A tryptophan on a loop, flanked by glycines a few residues along, marks this site on a bacterial TfoX N-terminal domain-containing protein. Methionines and other aromatic residues join it in a hydrophobic patch, and several basic residues also belong to the site. The binder is an antibody Fv. All structures and effects described here come from computation, and none has been measured in an experiment.

Target sequence: MPNDHQKPKPKKAKIKDPNAEHFFQLLDAQSPTTSRAMFGGYGFYSEGGPMYALYAIDQVYFKVDDANRPHFESAGQGPFIWDGGEKPTAMSYFSIPSEDWQNPDKLIEWITLAQQAADRAAAKNPKKKPRKIP

Starting design: VH: QVQLVQSGAEMKKPGASVKVSCKASGYTFEDHYIHWVRQAPGQGLEWMGWIFPELDMTNYAQKFQDWVTMTRDTSINTAYMELRLRSDDTAVYYCAREVEDDEVPGLADWGQGTLVTVSS VL: DIQMTQSPSFLSASVGDRVTITCRASQGIKNYLAWYQQKPGKAPKLLIYAASILQRGVPSRFGGSGSGTEFTLTISSLQPEDFATYYCQQRLGKTSTFGPGTKVEIK

Computed backbone of the complex, before any changes:
């Protein structure tokens, strides 16, 4: 018999958690998104880019920084709390209003805010020597 | 090609701390869990914990909760494990990268290991 | 914590033998089970993940089976390079546990 090594699955293989798959489809419909399984959830990434959202405990949370935090707080939204370690830790990922998931115009606004925060974070942390700017 | 290169061997006394580094290359460092696993001489593998570099999110085995700290520096693709040492902590300490396929993980890439010797 | 056991802890075998190693979990872990091979002085090497899927580059004489609480690693025809220690690892949820290992030696 030939060697039975498994071929890699497509990067957009169906997410096993049906609720997470539902949210993934809503995000991907607005902006090309890829996913990766995590401990107890999923990370959602801009296509070819950084993580901008995560799914945990039946909710999706969007990346927040100082620039976009007021939008989330004024909408009454708060952070994902990671409690798998020694102490509960608030992550820089906030929920959005539940009704906005059903409103494409609002959802794309939240996605854009999160993707911009993710892009700002990536720009602060270069892996390679920065290019010289004239 | 993925590589995890660890810092060199350490000789320590009980009560001191050791900080072992694990420099990653060949993949996007932020996107994968790094696990720390140790092995005392002649013994089996013992899982210590993991860090998810993107979030600076950690989880430790209960045995190590008050003794270990896992950190990272994403600007240089390096994970760190710091341990407050007791006399029975002599071991080889490994870092390993978790990858997943169809949502099932495995530790596909391993560092070369760092021997930490604790002697009084 | 999920406890992992392995049997046997030690076995002596000849080249060409069929070898079976068992790993048991104290509670169900679905297929979140990996197998590793380790030779003296070397880092472990991933052989099998998802209980039954061979890692790329692993010879087809290695096979894995099982789900839930009982898992098996099989080497269909032992080769000289297969004398090593084998570990299972569970990865359900946020923590992980290795089995105690099974040492396979030359008879």
């Amino acid at each position: 018999m030939p060697n039975d090594h498994q071929k890699p699955k497509p990067k957009k293989a169906k997410i096993k958690d049906p609720n997470a798959e539902h949210f993934f489809q809503l995000l991907d419909a607005q902006s090309p998104t890829t996913s990766r399984a995590m401990f107890g959830g999923y990370g959602f990434y801009s296509e070819g880019g950084p993580m901008y959202a995560l799914y945990a405990i039946d909710q999706v949370y969007f990346k927040v920084d100082d620039a976009n935090r007021p939008h989330f707080e004024s909408a009454g939204q708060g952070p994902f709390i990671w409690d798998g370690g020694e102490k509960p830790t608030a992550m820089s990922y906030f929920s959005i209003p539940s009704e906005d998931w059903q409103n494409p115009d609002k959802l794309i606004e939240w996605i854009t805010l999160a993707q911009q925060a993710a892009d700002r974070a990536a720009a602060k942390n270069p892996k390679k020597k920065p290019r010289k700017i004239p | 090609q993925v590589q995890l290169v660890q810092s060199g061997a350490e000789m320590k006394k009980p009560g001191a701390s050791v900080k072992v580094s694990c420099k990653a290359s060949g993949y996007t460092f932020e996107d994968h869990y790094i696990h720390w696993v140790r092995q005392a001489p002649g013994q089996g593998l013992e899982w210590m914990g993991w860090i998810f570099p993107e979030l600076d999110m950690t989880n430790y085995a209960q045995k190590f909760q008050d003794w270990v700290t896992m950190t990272r520096d994403t600007s240089i693709n390096t994970a760190y494990m710091e341990l407050r040492l007791r006399s029975d902590d002599t071991a080889v300490y490994y870092c390993a990268r978790e990858v997943e396929d169809d949502e099932v993980p495995g530790l596909a890439d391993w560092g070369q290991g760092t021997l930490v010797t604790v002697s009084s | 914590d999920i406890q992992m056991t392995q049997s046997p802890s030690f076995l002596s075998a000849s080249v060409g033998d069929r070898v079976t190693i068992t790993c048991r979990a104290s509670q169900g872990i679905k297929n979140y089970l990996a197998w590793y091979q380790q030779k003296p002085g070397k880092a472990p090497k991933l052989l099998i993940y998802a209980a039954s899927i061979l890692q790329r580059g692993v010879p087809s004489r290695f096979g894995g089976s099982g789900s839930g609480t009982e898992f098996t690693l099989t080497i269909s025809s032992l080769q000289p390079e297969d004398f090593a220690t084998y570990y299972c690892q569970q990865r359900l949820g946020k923590t992980s546990t290795f089995g105690p290992g099974t040492k396979v030696e030359i008879k």

Residues are numbered sequentially along each chain. H: marks the binder's heavy chain and L: its light chain, while target residues have no prefix. Each trial is compared with the working design, the best one so far.

Trial 1. What happens when H:H32R in CDR-H1 is combined with H:M57F in CDR-H2?

Result: A large predicted loss. In the starting design, H:H32 hydrogen-bonds to R36, and H:M57 rests against W82 and M91. An arginine might repel R36, and a rigid ring might fit poorly where a flexible methionine sat. The variant has no reliable modelled pose, however, so both ideas remain conjecture.

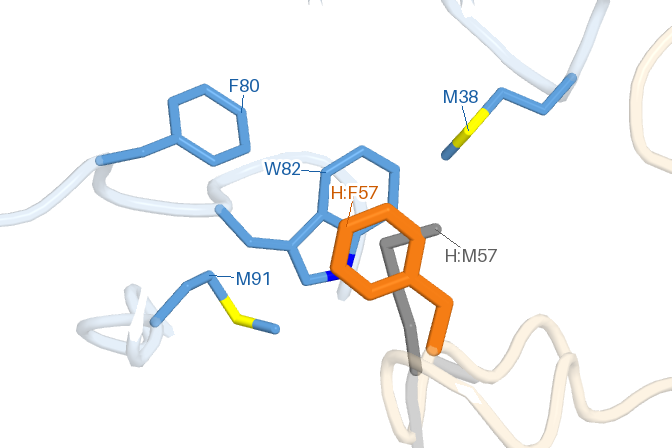
H:M57F is shown near M38, F80, W82 and M91, with the old side chain in gray, the new one in orange and target residues in blue. Each close-up shows one of several predicted models, with close polar atoms joined by dashes; the text counts only contacts that most of the models share.

Trial 2. How does the design respond to H:N59S in CDR-H2 and L:R91E in CDR-L3?

Result: The pair comes out far behind in the prediction. H:N59 only grazes W82, G84 and G85, while L:R91 lies against F39. The mutations shorten the first side chain and reverse the charge of the second. Again the complex cannot be modelled with confidence, and their effects cannot be separated.

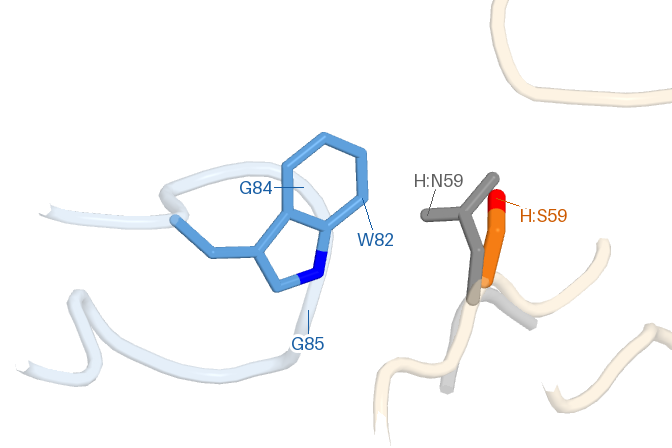
H:N59S is shown beside W82, G84 and G85.

Trial 3. What follows from H:D102F in CDR-H3 together with the framework mutation L:Y49D?

Result: These mutations are expected to reduce affinity greatly. H:D102 touches K16 and hydrogen-bonds to it through its own backbone, whereas L:Y49 has no lasting contact with the target. Phenylalanine may be a poor neighbour for the lysine, but no dependable pose is available to show this. The starting design remains the working design.

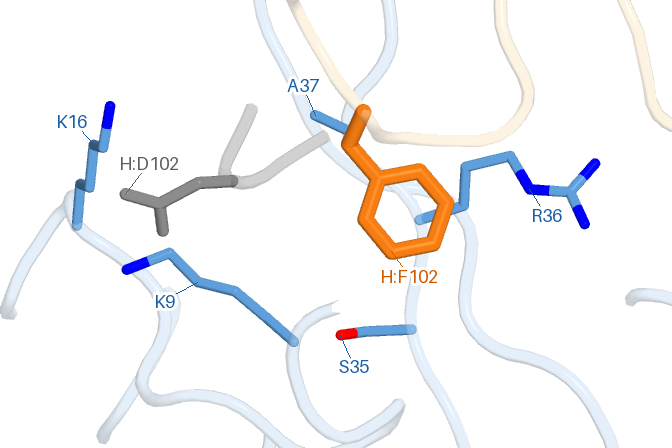
H:D102F, laid onto the earlier design's pose, is shown with K16, S35, R36 and A37.

Trial 4. What is the effect of H:L55I and H:M57A in CDR-H2, plus H:D101E in CDR-H3?

Result: The variant falls behind in the prediction. Isoleucine at H:55 keeps Y93 but exchanges M51 for L54. Alanine at H:57 still touches W82 but no longer reaches M91, and H:101 makes no stable contact in either form. Elsewhere, H:E30 loses its salt bridge to K127, although new hydrogen bonds form to N125 and Y93. Thinner coverage of the hydrophobic patch is one plausible cause.

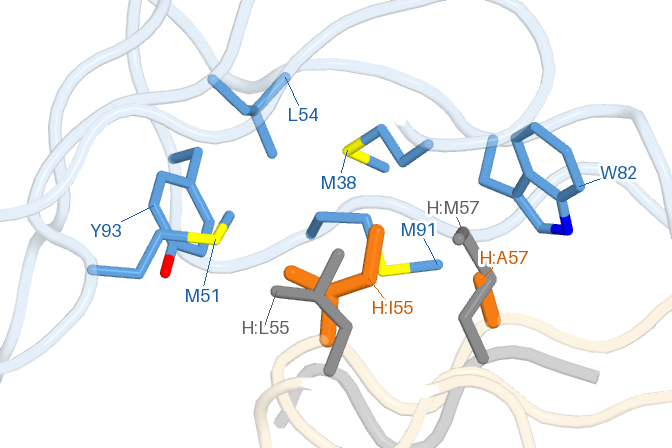
H:L55I and H:M57A are shown among M38, M51, L54, W82, M91 and Y93.

Trial 5. What does H:N59Q do on its own?

Result: A predicted gain, and this variant becomes the working design. Where asparagine only brushed the tryptophan loop, glutamine lies against W82 and G84 and hydrogen-bonds to the G84 backbone. A backbone-to-backbone hydrogen bond also appears between H:Y60 and G84. Glycine leaves the main chain exposed, and one extra methylene probably lets the amide reach it.

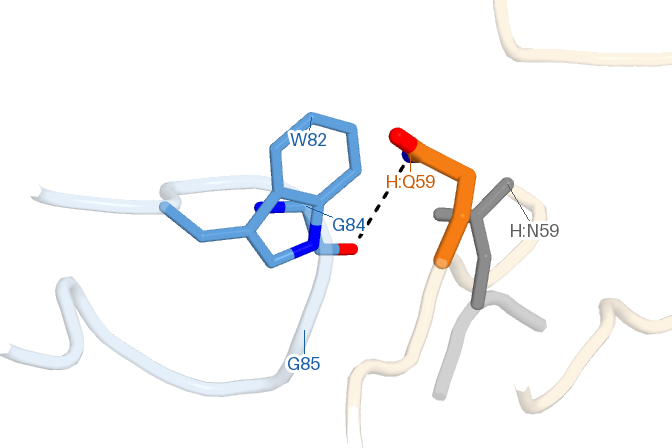
H:N59Q is shown with W82, G84 and G85.

Trial 6. How do H:T58H in CDR-H2, H:V104D in CDR-H3 and L:T95I in CDR-L3 fare together?

Result: The combination is expected to reduce affinity. Histidine keeps the backbone hydrogen bonds from H:58 to W82 and G85 and adds packing on G85. H:104 loses its faint contact with K16, and L:95 stays clear of the target. Meanwhile, H:D102 loses its hold on K16, including a salt bridge. The new aspartate may unsettle CDR-H3, though it is not tested alone.

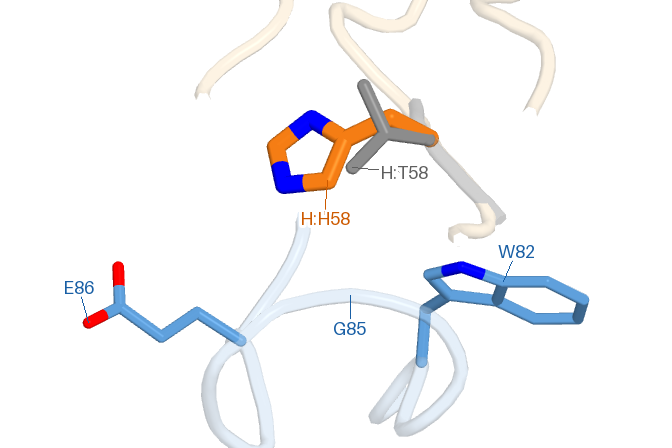
H:T58H is shown next to W82, G85 and E86.

Trial 7. What comes of combining H:Y33V in CDR-H1, H:L55F and L:Y49S?

Result: This set comes out ahead in the prediction, and all three mutations enter the working design. Valine gives up the tyrosine's packing on M38 and F39 and its hydrogen bond to the F39 backbone. Phenylalanine at H:55 keeps M51 and Y93 and adds F39, L54 and M91. L:49 remains out of contact. H:F52 and H:M57 now touch F39 too, so the patch seems to be repacked around CDR-H2, but no single mutation can be credited.

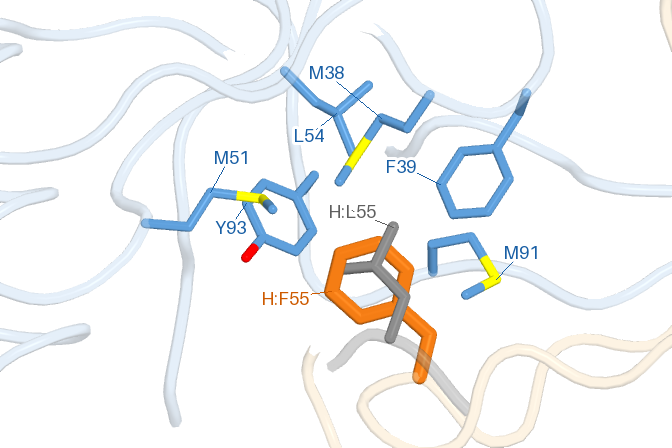
H:L55F is shown among M38, F39, M51, L54, M91 and Y93.

Trial 8. Where do H:F29N in CDR-H1 and H:E54L in CDR-H2 take the design?

Result: Predicted affinity drops sharply. Leucine at H:54 trades a salt bridge with K128 for packing on M51. H:29 makes no persistent target contact before or after, but a phenylalanine here commonly supports CDR-H1 from within. Farther away, H:T58 loses its hydrogen bonds to W82 and G85, and H:Q59 leaves W82. Either the lost charge or altered loop support could contribute.

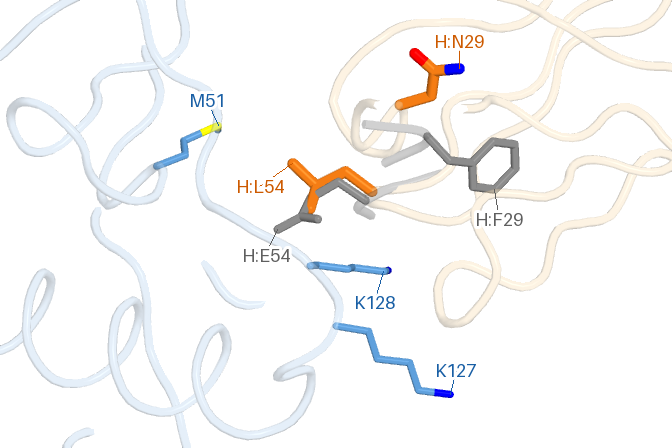
H:E54L and H:F29N are shown with M51, K127 and K128.

Trial 9. What is the outcome of H:E30D in CDR-H1, H:F52Y in CDR-H2 and H:D102S?

Result: Together they give a large predicted loss. Aspartate at H:30 preserves the salt bridge to K127 and adds a hydrogen bond to N125. Tyrosine at H:52 contacts M38 and F39, as phenylalanine did. Serine at H:102 loses the salt bridge to K16 and merely skims A37. Burying the new tyrosine hydroxyl could also be costly, but the contacts alone hardly explain so large a drop.

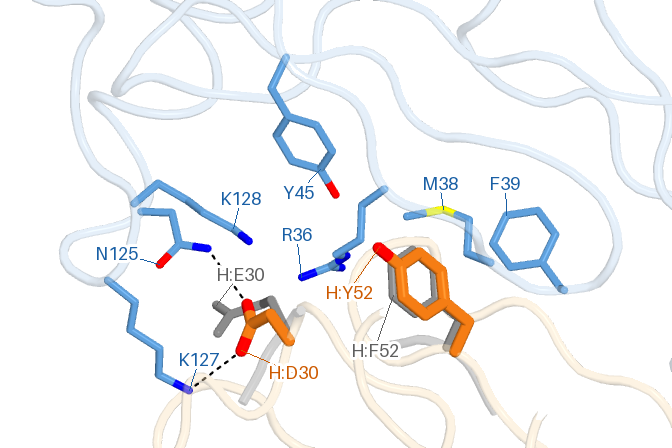
H:F52Y and H:E30D are shown with R36, M38, F39, Y45, N125 and K127.

Trial 10. What happens with the single CDR-H3 mutation H:E103N?

Result: It is expected to reduce affinity. The glutamate fits against K16, A37 and Y42, hydrogen-bonding to Y42 and to the K16 backbone. Asparagine replaces all of this with a hydrogen bond to S35, and new contacts elsewhere do not compensate. This position appears to need glutamate's reach, its charge, or both.

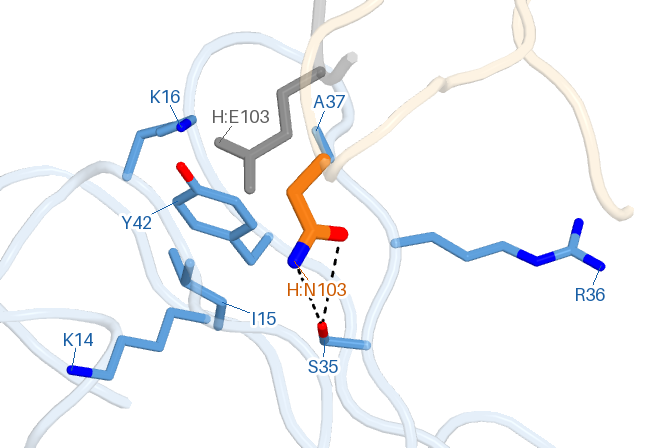
H:E103N is shown with K16, S35, A37 and Y42.

Trial 11. How does the design fare with leucine at two positions, through H:V33L and H:F55L?

Result: The pair is expected to enhance affinity and is carried into the working design. H:L33 just reaches F39, which valine did not. H:55 returns to its original leucine, keeping M51 and Y93 but releasing F39, L54 and M91, while H:F52 picks up M51. The broad contacts of phenylalanine at H:55 are evidently dispensable. The patch may fit together better this way, though the share of each mutation is unknown.

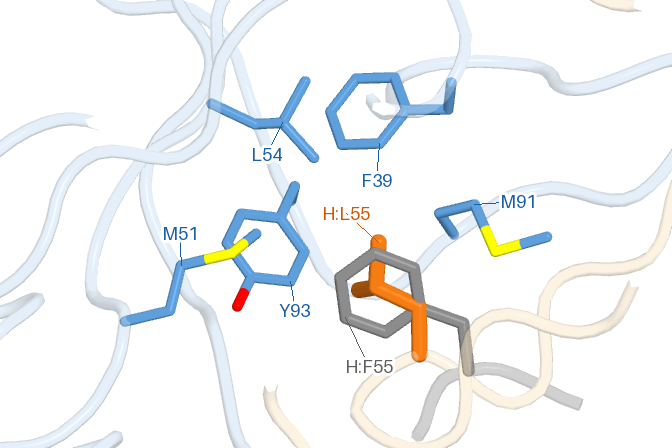
H:F55L is shown with F39, M51, L54, M91 and Y93.

Trial 12. What does L:K94Y in CDR-L3 change?

Result: Predicted affinity is about the same, so the working design keeps lysine. The lysine lies against W82. Tyrosine retains that contact, adds F39 and G40, and hydrogen-bonds to the backbone of I57. The contacts do not explain why this richer set brings no benefit.

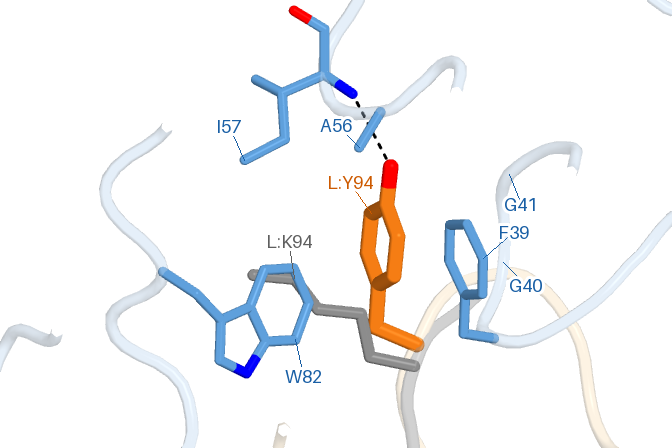
L:K94Y is shown near F39, G40, I57 and W82.

Trial 13. What is the effect of H:D102Q alone?

Result: The prediction is essentially level, and aspartate stays. Glutamine gives up the salt bridge to K16 but preserves the backbone hydrogen bond, while H:E103 gains contact with I15. The negative charge thus seems optional, and the lost salt bridge in trial 9 is unlikely to explain that result by itself.

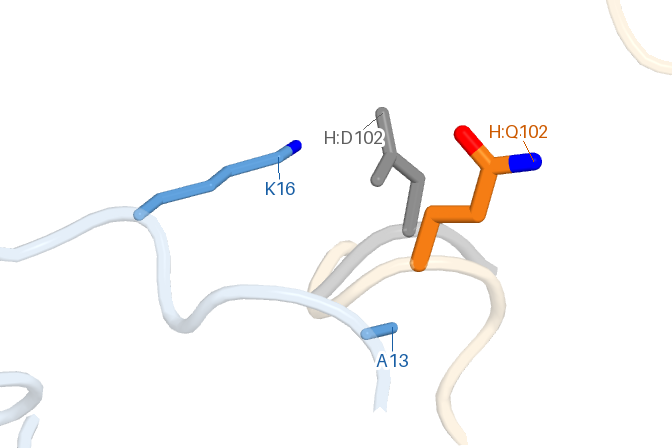
H:D102Q is shown with A13 and K16.

Trial 14. What follows from H:Q59F, H:E100F in CDR-H3 and L:K94M?

Result: The variant comes out far behind in the prediction. Phenylalanine at H:59 keeps G84 but loses W82. At H:100, a salt bridge to R36 gives way to a backbone hydrogen bond and packing on R36, M38 and F39. Methionine at L:94 adds F39 to its W82 contact. The binder also shifts, and H:T58 and H:Q65 lose their hydrogen bonds to G85. The added hydrophobic bulk may displace it from its polar contacts.

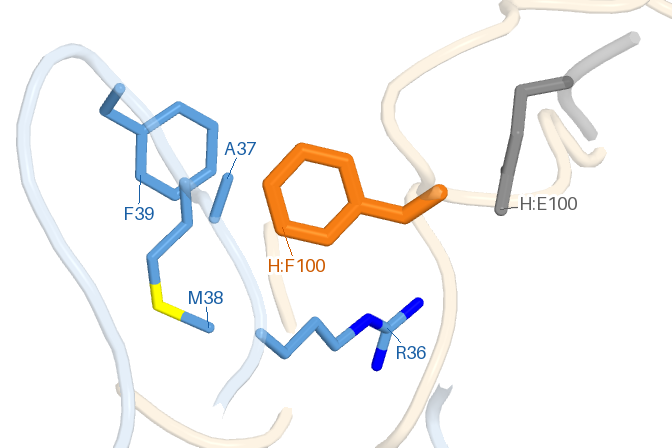
H:E100F is shown with R36, A37, M38 and F39, with the old binder laid onto the new pose.

The best design is the one from trial 11. It differs from the start by H:Y33L, H:N59Q and L:Y49S, comes out far ahead of it in the prediction, and has a confidently modelled interface.

Final design: VH: QVQLVQSGAEMKKPGASVKVSCKASGYTFEDHLIHWVRQAPGQGLEWMGWIFPELDMTQYAQKFQDWVTMTRDTSINTAYMELRLRSDDTAVYYCAREVEDDEVPGLADWGQGTLVTVSS VL: DIQMTQSPSFLSASVGDRVTITCRASQGIKNYLAWYQQKPGKAPKLLISAASILQRGVPSRFGGSGSGTEFTLTISSLQPEDFATYYCQQRLGKTSTFGPGTKVEIK

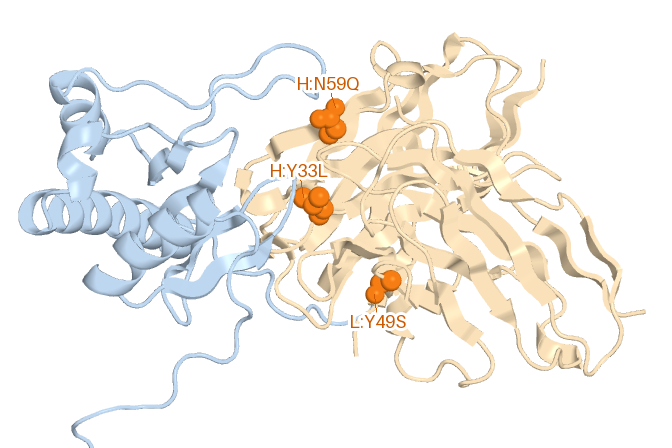
The final complex is shown with the target in pale blue, the binder in pale orange and side chains that differ from the start as orange spheres.

For this target, the predictions favor a hydrophobic CDR-H2 surface, with aromatic H:W50 and H:F52 beside aliphatic H:L55 and H:M57, covering M38, F39, M51, W82, M91 and Y93. Leucine is accommodated at the edge of this patch at H:33. Along the tryptophan loop, they favor glutamine at H:59, with backbone hydrogen bonds from H:T58 and H:Y60 to W82, G84 and G85.

Around the patch, the favored design is acidic: H:E30 pairs with K127, H:E54 with K63 and H:E100 with R36, which also hydrogen-bonds to H:D31 and H:H32. The clearest individual case is glutamate at H:103, against K16, A37 and Y42. There is more freedom at H:102, which accepts aspartate or glutamine, and at L:94, which accepts lysine or tyrosine.

The predictions argue against asparagine at H:103. Less certainly, because those mutations come in groups, they discourage replacing the surrounding acids with hydrophobic residues, swapping H:M57 for alanine or phenylalanine, and disturbing the backbone contacts along the tryptophan loop. Extra contacts alone are no guarantee of a predicted gain.